Scientist: The target is holo-[acyl-carrier-protein] synthase from Orientia tsutsugamushi.

Target sequence: MIYGIGTDIIHIPRIEQLINKYSTKFINRILGKNEITIYQSLSIKQQTNFVAKRFAGKESVAKAIGTGITSSLLLRDIEILNNNLGKPIVYIPNAAKILLNNIKLTEYKIDISLSDDYPLAIAFTVISASI

Starting antibody Fv, numbered sequentially along each chain: VH: EVQLVESGGGLVQPGGSLRLSCAASGFTISEAAMNWVRQAPGKGLEWVGQITSKDEGGTTHYAESVKGRFTISRDDSKNSLYLQMNSLKTEDTAVYYCARDSYPYGSGILYWGQGTTVTVSS VL: DIVMTQTPLSLSVTPGQPASISCKSSQSLEQLSGTYALNWVLQKPGQSPQRLIYEGSLRSSGVPDRFSGSGSGTDFTLKISRVEAEDVGVYYCMQNIKGRTFGQGTKLEIK

This is the structural model for those sequences.
Amino acid sequence: MIYGIGTDIIHIPRIEQLINKYSTKFINRILGKNEITIYQSLSIKQQTNFVAKRFAGKESVAKAIGTGITSSLLLRDIEILNNNLGKPIVYIPNAAKILLNNIKLTEYKIDISLSDDYPLAIAFTVISASI
Amino acid sequence: EVQLVESGGGLVQPGGSLRLSCAASGFTISEAAMNWVRQAPGKGLEWVGQITSKDEGGTTHYAESVKGRFTISRDDSKNSLYLQMNSLKTEDTAVYYCARDSYPYGSGILYWGQGTTVTVSS
Amino acid sequence: DIVMTQTPLSLSVTPGQPASISCKSSQSLEQLSGTYALNWVLQKPGQSPQRLIYEGSLRSSGVPDRFSGSGSGTDFTLKISRVEAEDVGVYYCMQNIKGRTFGQGTKLEIK
């Protein structure tokens, strides 16, 4: 049973402009601790695409949850990390887990797909109840 | 509803072999990480091992006390989990539980079967 | 292997009174999400184990709000605000960050 879906499209040049203007300040608003480690290991070209995909991805996750990004669900609180097979895995903060638990969604899967083809990055998220 | 039903327990001599089964219903067994947990008479719970979900690679992991002697497997066509126990020792005497992890990942174990009893004695 | 240490191992409580159980791990249980890989499990007499608390503090579906989990890092606590007769059994903490390890168990009895 599908609980929610979310999608988001972002213009990579806008991300480039924000990175150029705000540097570390912008990156710290978007990326979580473990994602920053990955970001720092990438080439400059790869860095922009990584941030754009994570921005779109996290917006799509927040939409699938149903709240969007709020003061209690920040972009950096959502992390998207790859497993050993290269599949992106979504980690949400406790505040989001509590919200889902309060509406009786105690067991669920979050699946995400990320893609980019300059100048666009796109994400799609599905949250499924385990019924 | 999620249900787990273990079977195959019994009396076996030291050095013998036994295969436990766990029939799952209410979910597709390959989509979850599955565990075996045992409890010796009058003792606490002890994790035996797991097989991870298909999405996690379907890999197996074991407690040191059973490595090399026990093998966990899954049969998707029968929606069943198995524990092959070889070279059994008296300290393997326990109730064996089949247990399923919960989602999202990192939530630990949520569903438990009723258990099946294995007695290793001469 | 991660060692899980529970205290006390036995607890006798008058109905309606609070109870508290401590669990300490030999290593940090913090996982990538910033939550803790710790379950609290109850085994009532003659029954299979059942999960009460996951990720250190989140209640499983159907668990009464008199049960609460807290703690961080290596130190965790399960509290029962008002013990009822149905709460008797053995309580285990379990880590799930590297394999699984259970504490020794805490037997709760009614006075």

Colleague: Every structure and outcome here comes from prediction rather than measurement.

Scientist: Light-chain T35, in CDR-L1, rests against target N94. What does T35Q do?

Colleague: It ranks higher and becomes the reference. The glutamine hydrogen-bonds to target N94, plausibly because its longer amide side chain reaches a matching polar partner. Elsewhere, the heavy chain gains contact with target I131 but loses bonds to target K87 and K109.

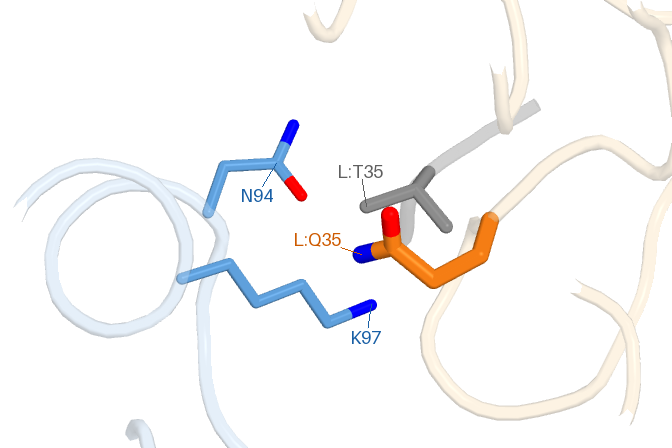
Light-chain T35Q near target N94 and K97, with the old side chain gray, the new one orange and target residues blue. Throughout, dashed lines are the polar contacts of just the one model drawn; the description keeps to bonds found in a majority of the models.

Scientist: What about light-chain Q35L and S61T? The glutamine bonds to target N94, and the serine, in CDR-L2, touches target T106.

Colleague: That candidate comes out behind, so the reference stays. The leucine lies against target N94 and K97, with a backbone hydrogen bond to N94, and the threonine hydrogen-bonds to T106. The pose shifts, however, and heavy-chain contacts with target I131 disappear. Losing the amide at a polar patch may contribute.

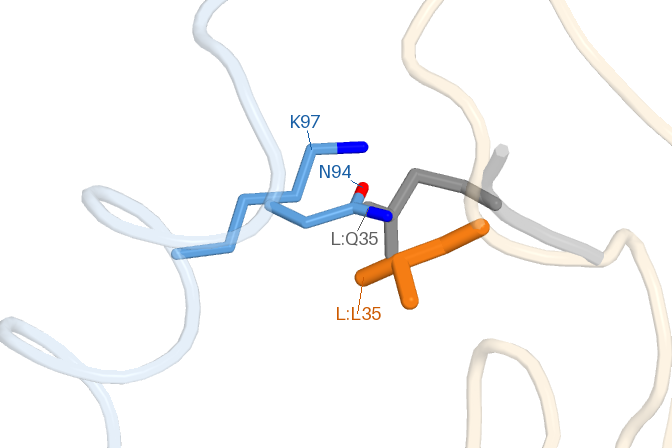
Light-chain Q35L beside target N94 and K97, with the old binder laid onto the new pose.

Scientist: Take heavy-chain E31D with light-chain L32P and S33A. The CDR-H1 glutamate grazes target S130 and I131, the leucine sits against L81 and Y91, and the serine hydrogen-bonds to E79.

Colleague: This ranks far higher, and all three mutations enter the reference. The aspartate contacts target I131 and makes a backbone hydrogen bond to K109. The proline covers target E79, L81 and Y91, while the alanine fits against Y91 and I92 and bonds to E79 through its backbone. Light-chain Q35 also gains a bond to the backbone of target I92. A stiffer, compact CDR-L1 may suit these strands, though no single mutation can take the credit.

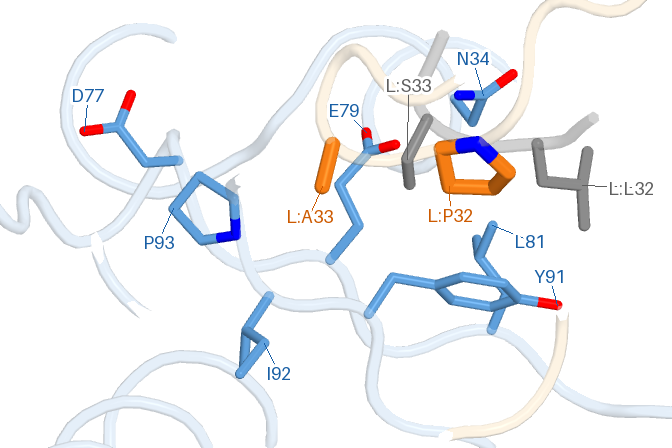
Light-chain L32P and S33A among target residues including E79, L81, Y91 and I92.

Scientist: Heavy-chain D55, in CDR-H2, forms a salt bridge with target K109, and light-chain A33 meets E79, Y91 and I92. How do D55E and A33F fare?

Colleague: They fall far behind the reference. The glutamate bridges to target K87 and K109, and the phenylalanine contacts N34, L81 and Y91. The pose moves, the backbone bond to target E79 goes, and light-chain E30 loses its salt bridge with target K33. The ring is probably too large for alanine's place.

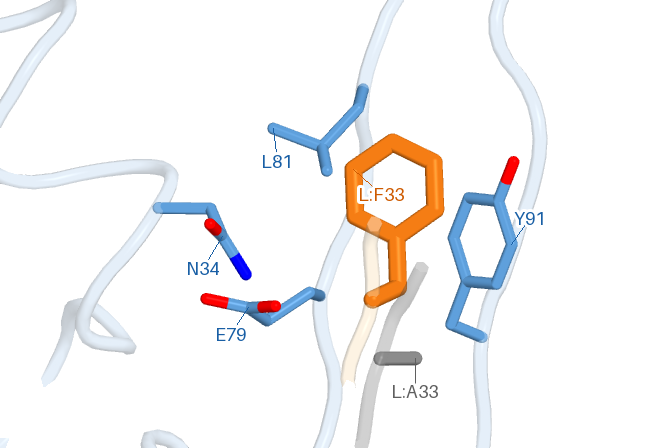
Light-chain A33F with target N34, E79, L81 and Y91, the old binder superimposed on the new pose.

Scientist: Heavy-chain Y111, in CDR-H3, hydrogen-bonds to target E107. What happens with Y111H?

Colleague: The ranking is about level, so tyrosine stays. The shorter histidine only brushes target E107, and light-chain Q35 loses its bonds to target I92 and K97. New heavy-chain contacts with target I131 and a salt bridge from heavy-chain D31 to target K109 may compensate.

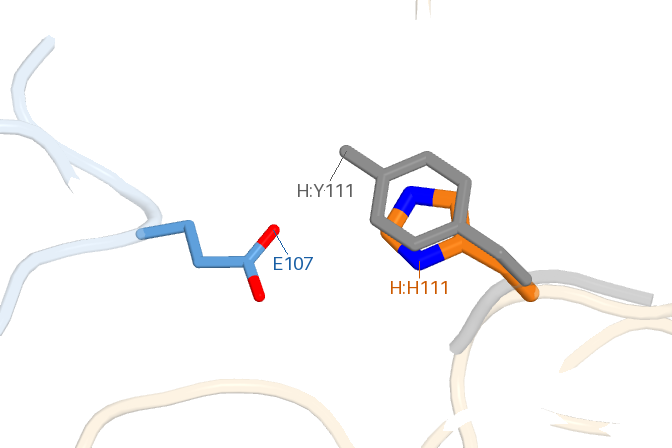
Heavy-chain Y111H next to target E107.

Scientist: And heavy-chain Y105I with light-chain P32W? The CDR-H3 tyrosine leans on target I89, and the proline on E79, L81 and Y91.

Colleague: The pair ranks far lower and is dropped. The isoleucine hardly reaches target I89, and the tryptophan keeps L81 and Y91 but trades E79 for N34. Light-chain A33 loses its hold on target E79 and Y91, and the bridge to target K33 breaks. Bulk may be unseating CDR-L1, although the lost tyrosine could matter too.

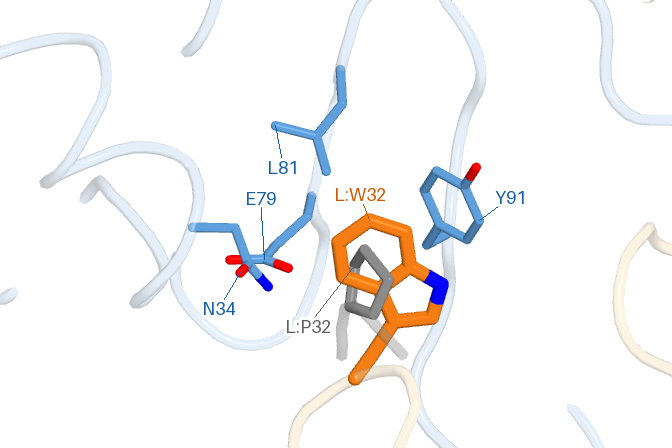
Light-chain P32W beside target N34, E79, L81 and Y91.

Scientist: Consider heavy-chain D31E with light-chain P32I and Q35I. The aspartate meets target K109 and I131, the proline covers E79, L81 and Y91, and the glutamine bonds to K97 and the I92 backbone.

Colleague: The prediction puts it far behind. The glutamate adds a salt bridge to target K109, but light-chain I32 loses target E79, and light-chain I35 merely skims target Y91. Isoleucine's side chain cannot replace glutamine's hydrogen bonds. The loop's links to target K33 and E79 also vanish, suggesting a poorer CDR-L1 fit.

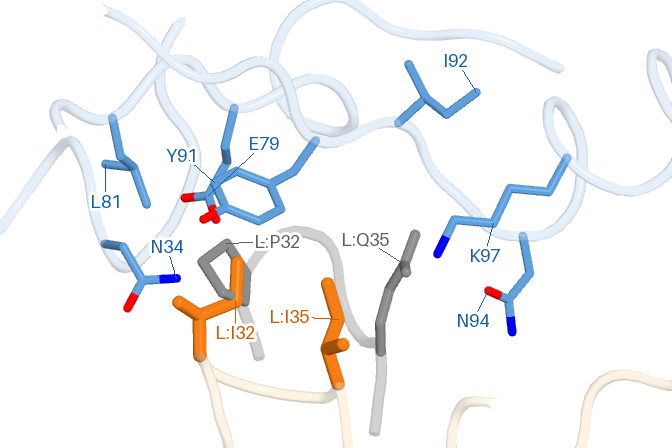
Light-chain P32I and Q35I with target residues including E79, Y91, I92 and K97.

Scientist: Heavy-chain D101, in CDR-H3, scarcely meets target E107, while light-chain A33 nestles by E79, Y91 and I92. What of D101R with A33I?

Colleague: That ranks far lower than the reference. The prediction cannot place the antibody reliably, so there are no contacts to explain it. Crowding at light-chain 33 and the heavy-chain charge reversal are both possible causes.

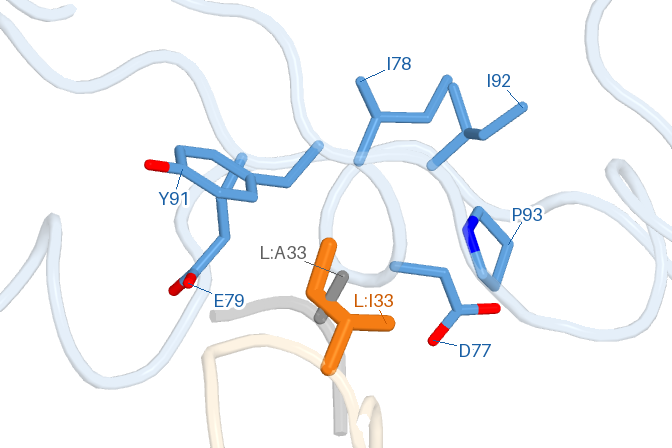
Light-chain A33I with target residues including D77, E79, Y91 and I92.

Scientist: Suppose heavy-chain D31E comes with light-chain A33S and Q35S. The aspartate touches target K109 and I131, the alanine E79, Y91 and I92, and the glutamine I92 and K97.

Colleague: It roughly ties, leaving the reference unchanged. The glutamate keeps the backbone bond to target K109. Light-chain S33 preserves alanine's contacts and adds hydrogen bonds to the target backbone at D77, E79 and Y91. Light-chain S35 makes little contact, though, and light-chain L58 leaves target N94, K97 and I98. Gains and losses may cancel.

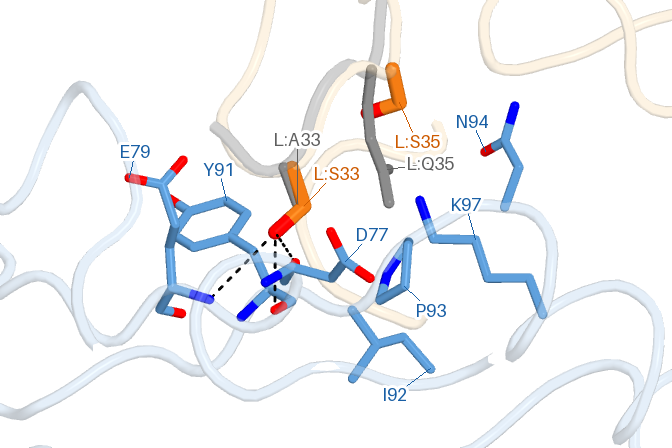
Light-chain A33S and Q35S amid target residues including D77, E79, Y91, N94 and K97.

Scientist: Heavy-chain Y105 lies against target I89. How does Y105W compare?

Colleague: It comes out about even and is not kept. The tryptophan rests on target Y91 instead, apparently exchanging one nonpolar contact for a comparable one.

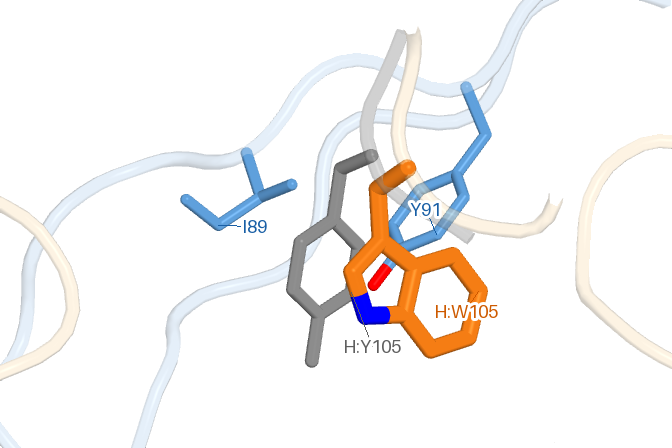
Heavy-chain Y105W near target I89 and Y91.

Scientist: What about heavy-chain E56V and Y105I with light-chain Q35W? The CDR-H2 glutamate has no lasting target contact, the tyrosine touches target I89, and the glutamine bonds to I92 and K97.

Colleague: This candidate lands far behind. Neither new heavy-chain residue holds a contact, and the tryptophan lies on target Y91 without glutamine's hydrogen bonds. Giving up those bonds and the aromatic contact with target I89 together is a likely cost.

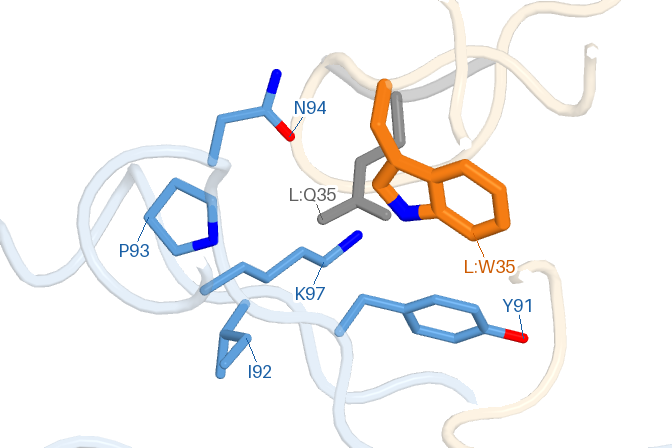
Light-chain Q35W alongside target Y91, I92, P93, N94 and K97.

Scientist: Light-chain P32 covers target E79, L81 and Y91, and light-chain L58, in CDR-L2, meets the target helix at N94, K97 and I98. Where do P32I and L58I rank?

Colleague: Lower, so neither carries forward. Light-chain I58 keeps the helix contacts, but light-chain I32 loses target L81. Neighboring light-chain A33 lets go of target E79 and Y91, and the bridge to target K33 is lost. Proline may be shaping the loop for its neighbors.

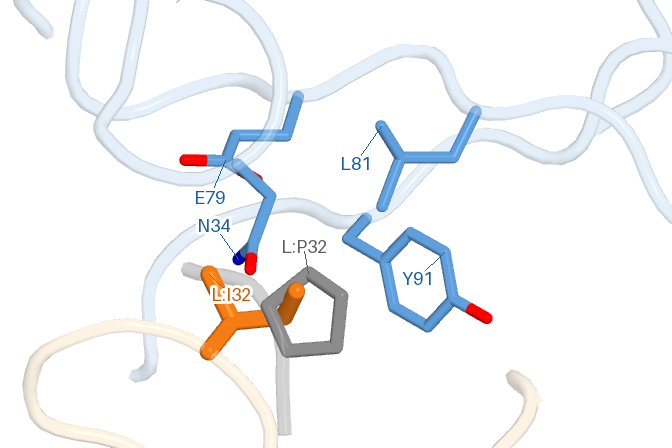
Light-chain P32I with target N34, E79, L81 and Y91.

Scientist: Heavy-chain P104, in CDR-H3, sits against target Y108, and light-chain Q35 bonds to target I92 and K97. What follows from P104Q with Q35T?

Colleague: The candidate comes out ahead and becomes the reference. Heavy-chain Q104 keeps target Y108 and adds a hydrogen bond to the T106 backbone, while the restored threonine only brushes target I92, P93, N94 and K97. Since glutamine earlier outranked threonine at light-chain 35, the new heavy-chain bond is a plausible source of the gain, but it is not isolated.

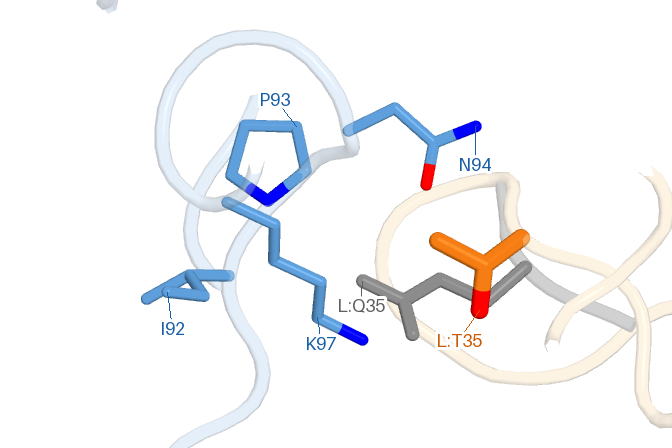
Light-chain Q35T near target I92, P93, N94 and K97.

Scientist: How about heavy-chain Q104K and L110K with light-chain L58S? The glutamine engages target T106 and Y108, the CDR-H3 leucine grazes E107, and the light-chain leucine contacts N94, K97 and I98.

Colleague: They rank far lower, and the reference holds. Heavy-chain K104 touches target I92, K97 and Y108, placing like charges close together at K97. Heavy-chain K110 bonds to the target T106 backbone, but heavy-chain Y111 loses its bond to target E107. The serine swaps leucine's helix contacts for a hydrogen bond to target K97. Repulsion and lost packing could both contribute.

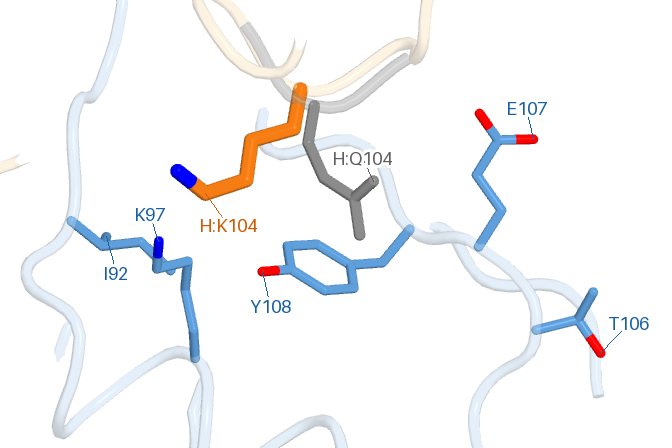
Heavy-chain Q104K among target I92, K97, T106, E107 and Y108.

Scientist: Which design is best overall?

Colleague: The one carrying heavy-chain E31D and P104Q with light-chain L32P and S33A. It ranks far higher than the start, and its interface is confidently predicted.

Final sequence: VH: EVQLVESGGGLVQPGGSLRLSCAASGFTISDAAMNWVRQAPGKGLEWVGQITSKDEGGTTHYAESVKGRFTISRDDSKNSLYLQMNSLKTEDTAVYYCARDSYQYGSGILYWGQGTTVTVSS VL: DIVMTQTPLSLSVTPGQPASISCKSSQSLEQPAGTYALNWVLQKPGQSPQRLIYEGSLRSSGVPDRFSGSGSGTDFTLKISRVEAEDVGVYYCMQNIKGRTFGQGTKLEIK

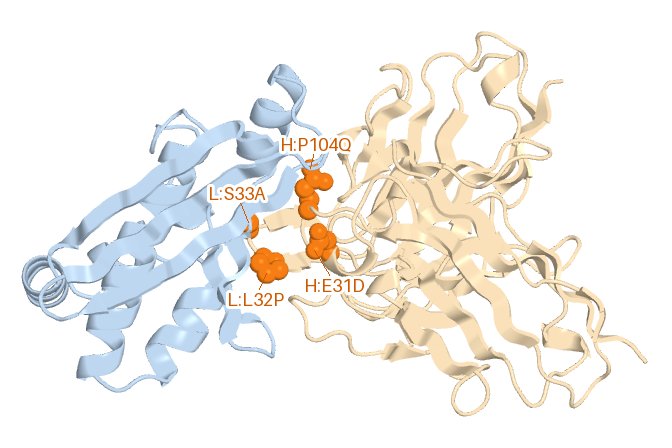
The whole final complex, with the target pale blue, the binder pale orange and side chains that differ from the start as orange spheres.

Scientist: So what does this target want from a binder?

Colleague: The predictions favor a compact CDR-L1 against target E79, L81, Y91 and I92: proline at light-chain 32 and a small residue, alanine or perhaps serine, at 33. Light-chain E30 and E55 supply acids for target K33 and K97, and light-chain L58 gives the helix a nonpolar partner. Polar glutamine, threonine or serine appears acceptable at light-chain 35.

On the heavy chain, the favored design has an uncharged hydrogen-bonding residue at 104 for target T106 and Y108, and an aromatic at 105 for target I89 and Y91. Heavy-chain R100, Y103 and Y111 surround target E107, while heavy-chain D55 pairs with target K87 and K109.

The predictions argue against replacing proline at light-chain 32, large hydrophobic residues at light-chain 33 or 35, and positive charge beside target K97. Those warnings all come from combined mutations, so each remains an inference.